# Reshaping a nanobody against an XRE family regulator

The target was an XRE family transcriptional regulator from Eubacterium, or possibly one domain of it. The binding site combined a patch of helical surface with neighboring loops.

Target sequence: MFYYNIKESGKRIKELRKAKGLTQEKLSEKIGISCQGLKMIECGINGARIDTFVYLAEVLDTTIDYLVLGRSCMVIDDE

Starting nanobody: QVQLQESGGGLVQAGGSLRLSCAASGNTISNLPMGWYRQAPGKEREFVAAIFHRGSTNYADSVKGRFTISRDNAKNTVYLQMNSLKPEDTAVYYCASIANGYWGQGTQVTVSS

In silico complex, binder last:
């Protein structure tokens, strides 16, 4: 069962940001939140709002489903 | 669960080209963020290239203009085309699903002067 794990979601955001070559300052600017707010989201201290996830998915070229649940599969896994 | 297998490494002279392949099995890698990383002896693993959900890409500065990442969803495979190779590109190259914890076993690339 997938669920919103704030800590795991923050790790995914951080790793995708790094792979995009973006600093926390640059990403927070692009998604319209404070740099501190992004730090707290990435560290898993705070969850992100829905509108923040929409902007994150757009900027990081991923899906909200992947960011929130770690699920991004067009084909079902073998279980 | 995704299993990743790199291939295409080998020995090549400086200025040459190689194409690495990363075949996925057990699940599709379509639309997943995928990347290539490398590790030279005595150095930490470093980012090389990434391809994202809608096909955007990013490259380390050291490989921009020489390397191209691509994906063939029909073959469930990610590629790294490496041109104008330099001795400093010598490393074990790893394919990975970014932020998902799946890594290949690595393929050796050796560039001789």
């Amino acid at each position: 069962m997938f669920y919103y794990n704030i800590k795991e979601s923050g790790k995914r955001i951080k790793e995708l940001r790094k792979a995009k070559g973006l600093t926390q300052e640059k990403l927070s600017e692009k998604i319209g939140i404070s740099c501190q707010g992004l730090k707290m989201i990435e560290c898993g201290i705070n969850g992100a709002r829905i509108d923040t996830f929409v902007y994150l998915a757009e900027v990081l070229d991923t899906t909200i489903d992947y960011l929130v649940l770690g699920r991004s599969c067009m084909v079902i896994d073998d279980e | 669960q995704v299993q990743l297998q790199e291939s295409g490494g080998g020995l090549v002279q400086a200025g040459g080209s190689l194409r690495l392949s990363c075949a996925a099995s057990g699940n599709t890698i379509s639309n997943l963020p995928m990347g290539w990383y490398r590790q030279a002896p005595g150095k930490e693993r470093e980012f090389v290239a990434a391809i994202f959900h809608r096909g955007s890409t990013n490259y380390a500065d050291s490989v921009k203009g020489r390397f191209t990442i691509s994906r063939d969803n029909a073959k469930n495979t990610v590629y790294l085309q490496m041109n104008s190779l330099k001795p400093e590109d010598t490393a074990v190259y790893y394919c990975a699903s970014i932020a998902n914890g799946y890594w290949g076993q690595g393929t050796q690339v050796t560039v001789s002067s």

All structures and binding effects here were computed, and none was measured. Residues are numbered sequentially along each chain, without an antibody numbering scheme.

At the start, the nanobody's first binding loop, CDR1, lay against target Leu16, Tyr66, Ser72 and Met74. CDR2 gathered around target Lys20 and Asp61, while CDR3 reached target Arg12, Glu15, Ala19 and Tyr66. A script chose the swaps, applying them to the best design so far, called the baseline.

## 1. L32Q/A99W

With L32Q/A99W, the nanobody was predicted to bind far worse. Binder Leu32 had rested against target Tyr66 and Ser72, and binder Ala99 against target Arg12 and Glu15. The variant could not be placed reliably. Glutamine's polarity or tryptophan's bulk may have been responsible.

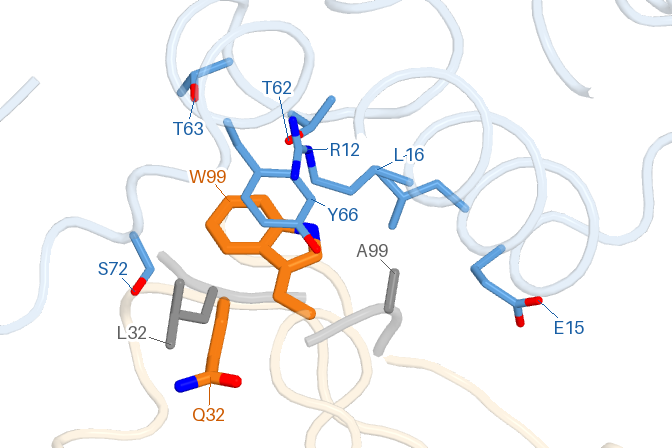
L32Q/A99W near target Arg12, Glu15, Tyr66 and Ser72, with old side chains gray, new ones orange and target residues blue. Only one of the repeated predictions is pictured each time, with dashes for its possible hydrogen bonds; the text counts only contacts that most of the models share.

## 2. T28M/S56N

In summary, T28M/S56N was a large predicted setback. Binder Thr28 had touched target Met74, while binder Ser56 had hydrogen-bonded to target Lys20 and Asp61. No dependable complex emerged. Asparagine may have been too long to reproduce serine's bonds, although either swap could have done the damage.

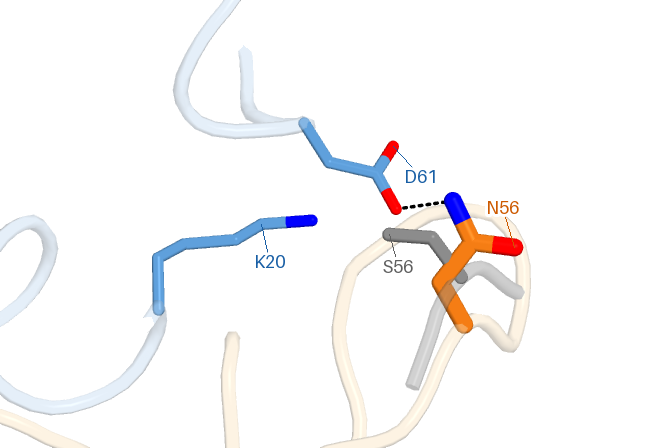
S56N beside target Lys20 and Asp61.

## 3. G26Q/S56K

The G26Q/S56K complex was modeled as far less tight than the baseline's, and its geometry was uncertain. Binder Gly26 had made no lasting contact, but glycine can permit unusual loop shapes. Lysine at binder position 56 may also have brought unwelcome positive charge toward target Lys20.

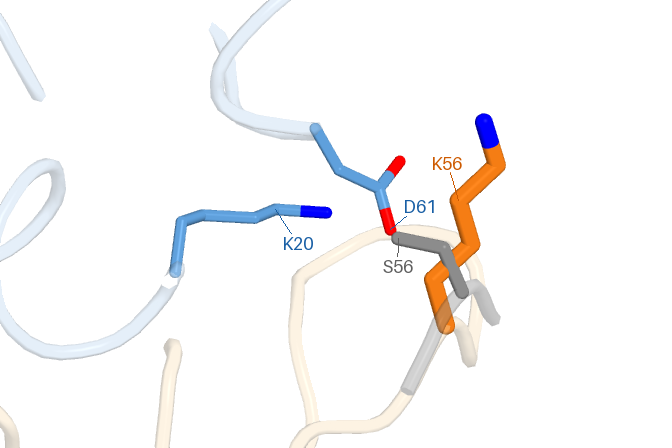
S56K beside target Lys20 and Asp61.

## 4. F52V/S56I

Following F52V/S56I, the target was expected to be bound far more weakly, with no clear docking arrangement. Binder Phe52 had spread across target Leu16, Ala19, Lys20 and Asp61. Valine offered less surface, and isoleucine lacked the hydroxyl of binder Ser56, so both were plausible causes.

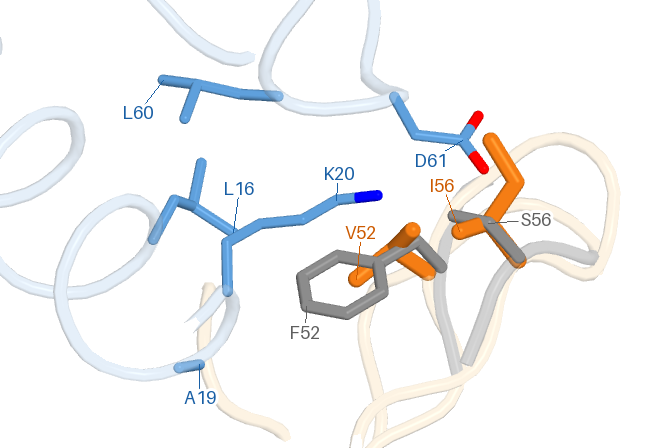
F52V/S56I laid onto the earlier design's pose, near target Leu16, Ala19, Lys20 and Asp61.

## 5. R54K

For R54K, predicted affinity declined from the baseline. Binder Arg54 had formed a salt bridge with target Asp61 and a hydrogen bond to the backbone of target Glu58. Lysine lost both and paired with the Glu58 side chain, while keeping its packing and backbone bond to Asp61. Binder Thr28 also picked up target Cys73.

Since the charge was unchanged, arginine's advantage probably lay in its broad guanidinium group, which can engage several partners at once.

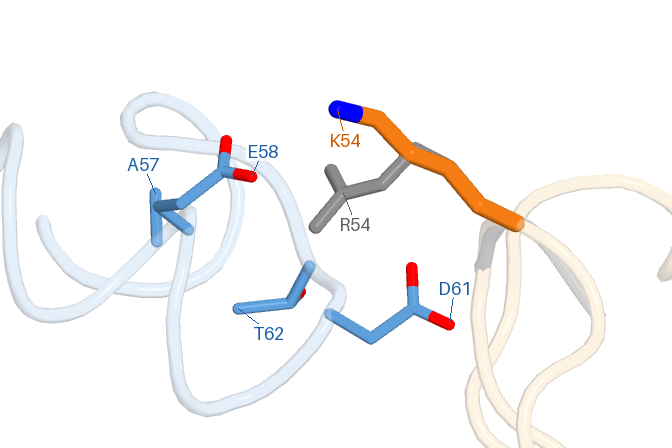
R54K among target Ala57, Glu58, Asp61 and Thr62.

## 6. I29Y

Once I29Y was made, the nanobody was predicted to bind better. Binder Ile29 had no consistent partner, whereas tyrosine settled against target Arg71, Cys73 and Met74. Its long, flat side chain apparently suited this loop and extended the interface. I29Y became the baseline.

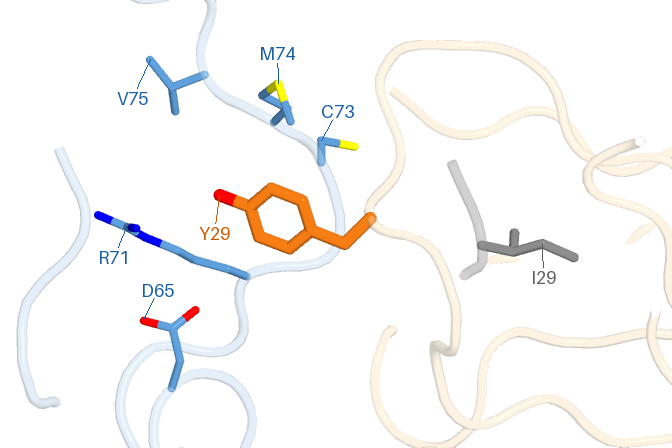
I29Y near target Arg71, Cys73 and Met74, with the old binder laid onto the new pose.

## 7. Y29H/R54L

Y29H/R54L amounted to a predicted setback. Binder His29 retained target Cys73 but lost Arg71 and Met74. Binder Leu54 kept the packing and backbone bond to target Asp61, but could supply neither the salt bridge nor the hydrogen bond to target Glu58. Either loss could have mattered.

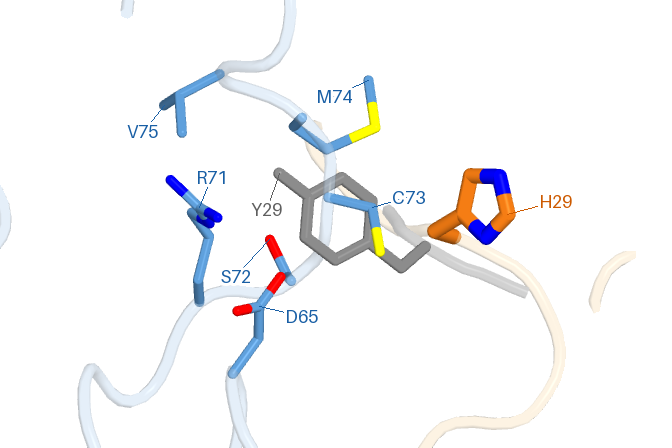
Y29H near target Arg71, Ser72, Cys73 and Met74.

## 8. S56Y

The S56Y complex was computed to be far weaker than the baseline's, with no trustworthy structure. Here binder Ser56 was replaced on its own. Tyrosine also carries a hydroxyl, but much farther from the backbone. Together with the earlier replacements, this suggested that target Lys20 and Asp61 left room only for a small hydrogen-bonding partner.

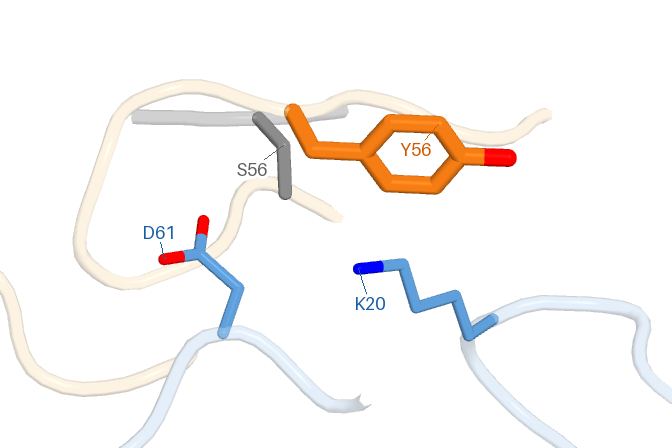
S56Y beside target Lys20 and Asp61.

## 9. Y29P/I98F

After Y29P/I98F, the target was expected to be held far less well, and the nanobody's placement was unresolved. Proline removed the binder ring that had met target Arg71, Cys73 and Met74. Binder Ile98 had nestled against target Leu16 and Ala19, with a backbone bond to target Tyr66, and phenylalanine may have fitted that space poorly.

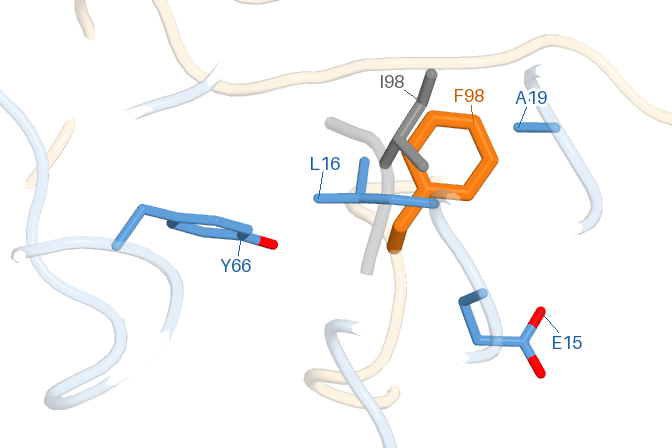
I98F near target Glu15, Leu16, Ala19 and Tyr66.

## 10. T28P/F52L

Computed affinity for T28P/F52L fell far below the baseline, and no convincing binding mode appeared. Binder Thr28 had only grazed target Ser72, Cys73 and Met74, but proline could have distorted CDR1. Alternatively, leucine may have covered target Leu16 and Ala19 less fully than binder Phe52 had.

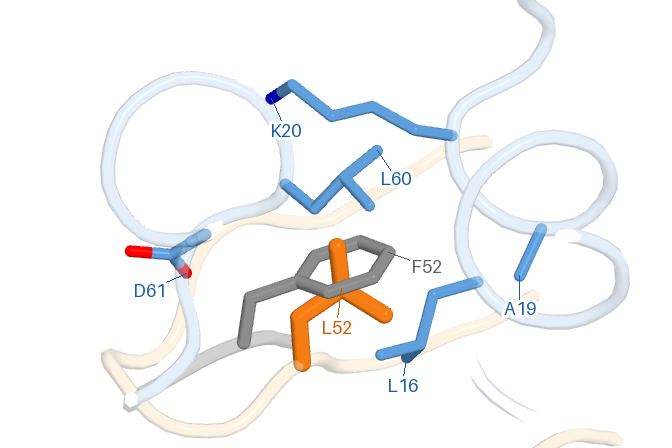
F52L near target Leu16, Ala19, Lys20 and Asp61.

## 11. N58Q/A99Y

With N58Q/A99Y in place, binding was predicted to be far worse. Binder Asn58 had hydrogen-bonded to the backbone of target Ala19 and leaned on target Lys20. Glutamine may have overshot that bond, or binder Tyr99 may have crowded the area around target Arg12. The modeled complex was too uncertain to tell.

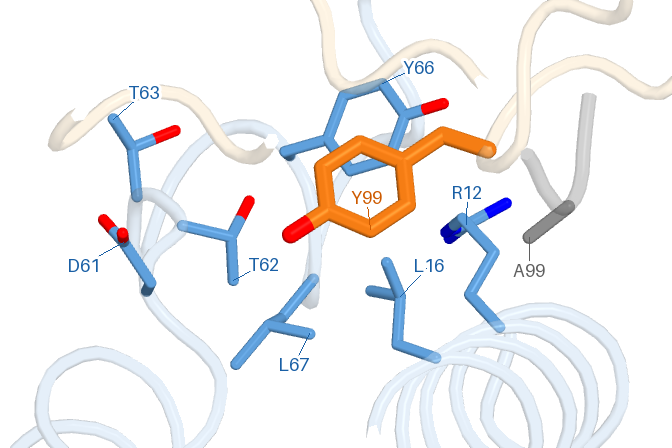
A99Y laid onto the earlier design's pose, near target Arg12, Leu16 and Tyr66.

## 12. P33L/N58D

The prediction for P33L/N58D was a major setback, without a reliable orientation on the target. Binder Pro33 had sat against target Leu16 and Tyr66, where its compact ring may have mattered. Aspartate at binder position 58, meanwhile, lacked asparagine's ability to donate a side-chain hydrogen bond to the backbone of target Ala19.

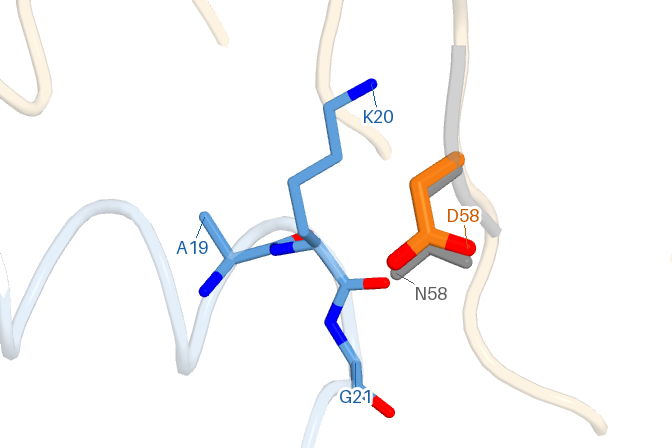
N58D laid onto the earlier design's pose, beside target Ala19, Lys20 and Gly21.

## 13. Y29F/L32H

The Y29F/L32H complex was modeled as less tight than the baseline's. Binder Phe29 had no stable hold on the target loop, while binder His32 kept target Tyr66 but lost Ser72. This hinted that the hydroxyl of binder Tyr29 helped position its ring, though the second swap prevented a firm conclusion.

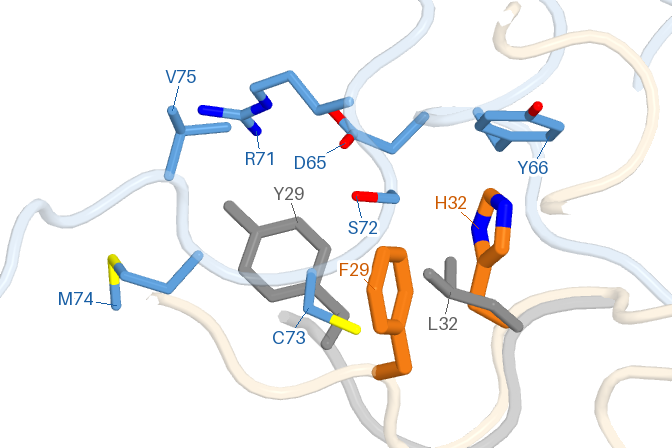
Y29F/L32H near target Tyr66, Arg71, Ser72, Cys73 and Met74.

## 14. H53F/N100G

Following H53F/N100G, the target was expected to be bound better than by the baseline. Binder Phe53 preserved histidine's backbone bond with target Asp61 and its packing against Asp61, Thr62 and Thr63. Binder Gly100 gave up packing on target Tyr66 and a hydrogen bond to target Ser72, gaining a backbone bond to Tyr66.

These contacts did not clearly explain the gain. Both swaps entered the baseline.

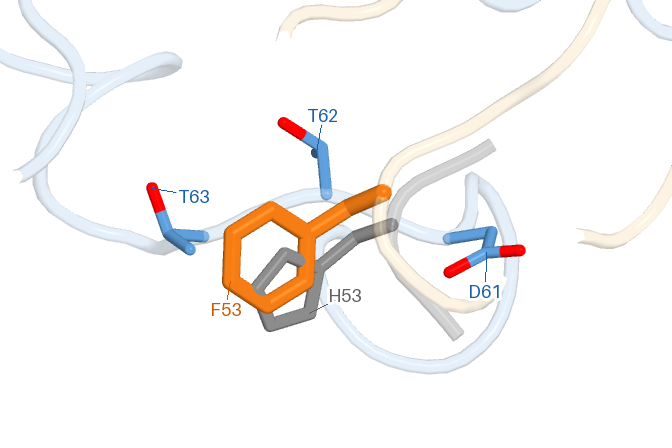
H53F beside target Asp61, Thr62 and Thr63.

## 15. S97D/G100N

For S97D/G100N, predicted affinity improved over the baseline. Binder Ser97 had lacked a regular partner, but aspartate hydrogen-bonded to target Tyr66 and Ser72, whose hydroxyls are natural partners for a carboxylate. The restored binder Asn100 traded glycine's bond to target Tyr66 for bonds to target Ser72 and the Gly70 backbone.

Elsewhere, binder Asn27 gained packing on target Cys73 and hydrogen bonds to the Met74 backbone. Binder Ile98 lost its bond to target Tyr66, and binder Ala99 lost touch with target Glu15. The new polar network presumably outweighed those losses, though neither swap was tested alone. Both were carried forward.

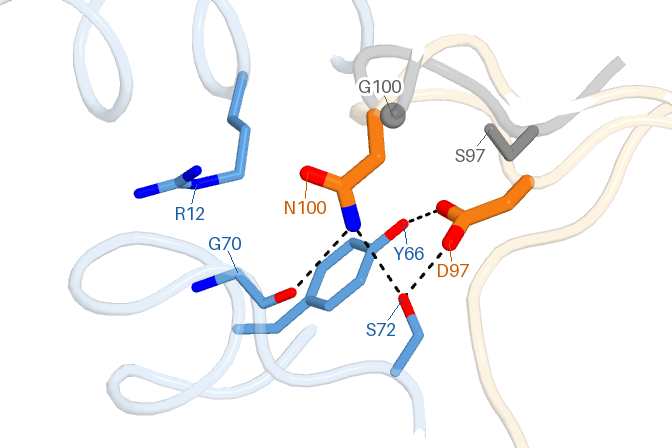
S97D/G100N near target Arg12, Tyr66, Gly70 and Ser72.

## 16. Y29M/P33I

When Y29M/P33I was made, the nanobody was predicted to bind far worse. Binder Tyr29 had by now lain along target Arg71 through Met74, with a backbone bond to Ser72. Methionine made no lasting contact, and binder Asn27 also released that loop. Binder Ile33 kept target Leu16 but lost Tyr66, so both swaps may have loosened CDR1.

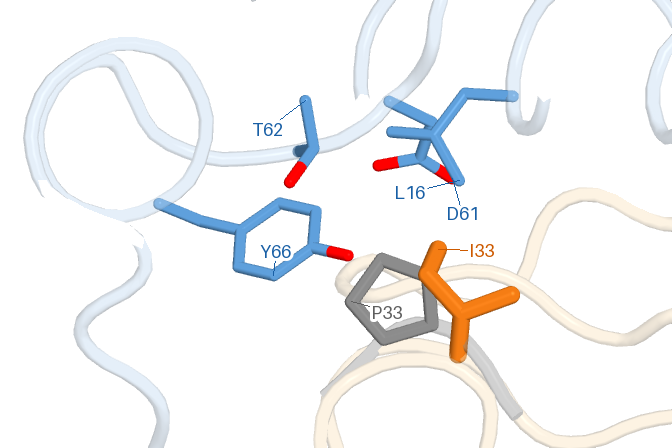
P33I near target Leu16, Asp61, Thr62 and Tyr66.

## 17. Y29W/A99V

Y29W/A99V came out as a large predicted setback. Binder Trp29 failed to settle on the target loop. Binder Val99 still touched target Arg12, Leu16 and Tyr66, but lost alanine's backbone bond to Tyr66. Binder Asn27 also lost its bonds to target Met74, and binder framework residue Phe47 left target Ala19. Extra bulk at either swapped position may have shifted the nanobody.

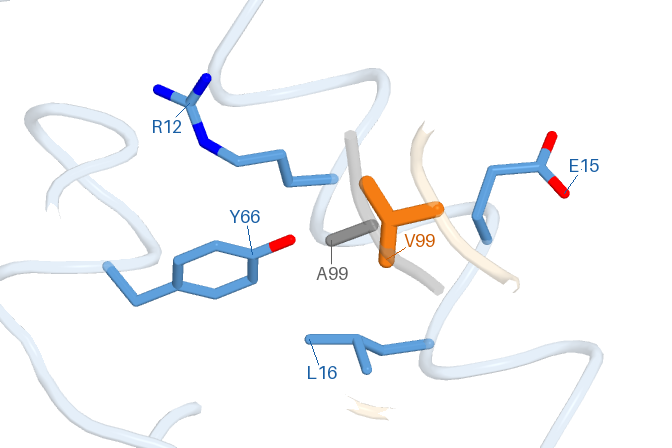
A99V near target Arg12, Glu15, Leu16 and Tyr66.

## The best design

Variant 15 was the best overall, differing from the start by I29Y/H53F/S97D. It was predicted to bind far better than the starting nanobody, with a confidently modeled interface.

Final nanobody: QVQLQESGGGLVQAGGSLRLSCAASGNTYSNLPMGWYRQAPGKEREFVAAIFFRGSTNYADSVKGRFTISRDNAKNTVYLQMNSLKPEDTAVYYCADIANGYWGQGTQVTVSS

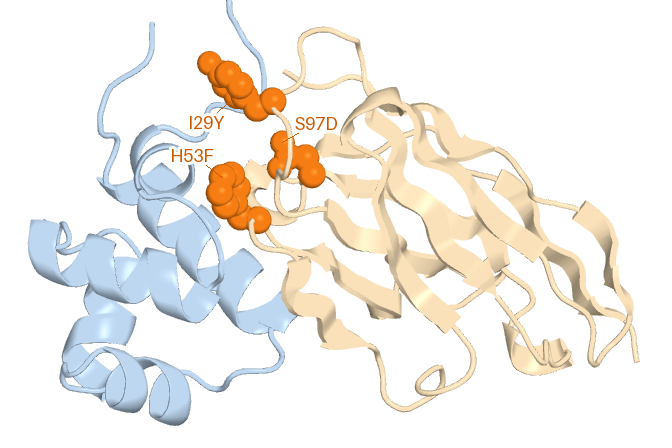
The final complex, with the target pale blue, the binder pale orange and the I29Y/H53F/S97D side chains as orange spheres.

## What this target wants from a binder

The predictions favored a CDR2 closely fitted around target Lys20 and Asp61. The clearest evidence was for small, polar Ser56 and for Arg54 in the binder, since single swaps to tyrosine and lysine, respectively, lowered predicted binding. Alongside them, binder Phe52 and Phe53 supplied aromatic packing, and binder Asn58 bonded to the target backbone.

Along the target loop from Arg71 to Met74, the predictions favored tyrosine at binder position 29, supported by binder Asn27. No other residue tried at 29 matched its contacts. Around target Leu16, Tyr66 and Ser72, the preferred design combined nonpolar binder Leu32, Pro33, Ile98 and Ala99 with hydrogen-bonding Asp97 and Asn100.

The predictions argued against enlarging binder Ser56 or replacing binder Arg54 or Tyr29. More tentatively, because these swaps came only in pairs, they also disfavored added bulk at binder positions 98 and 99, smaller side chains at 52, polar ones at 32, and changes to Pro33 or Asn58.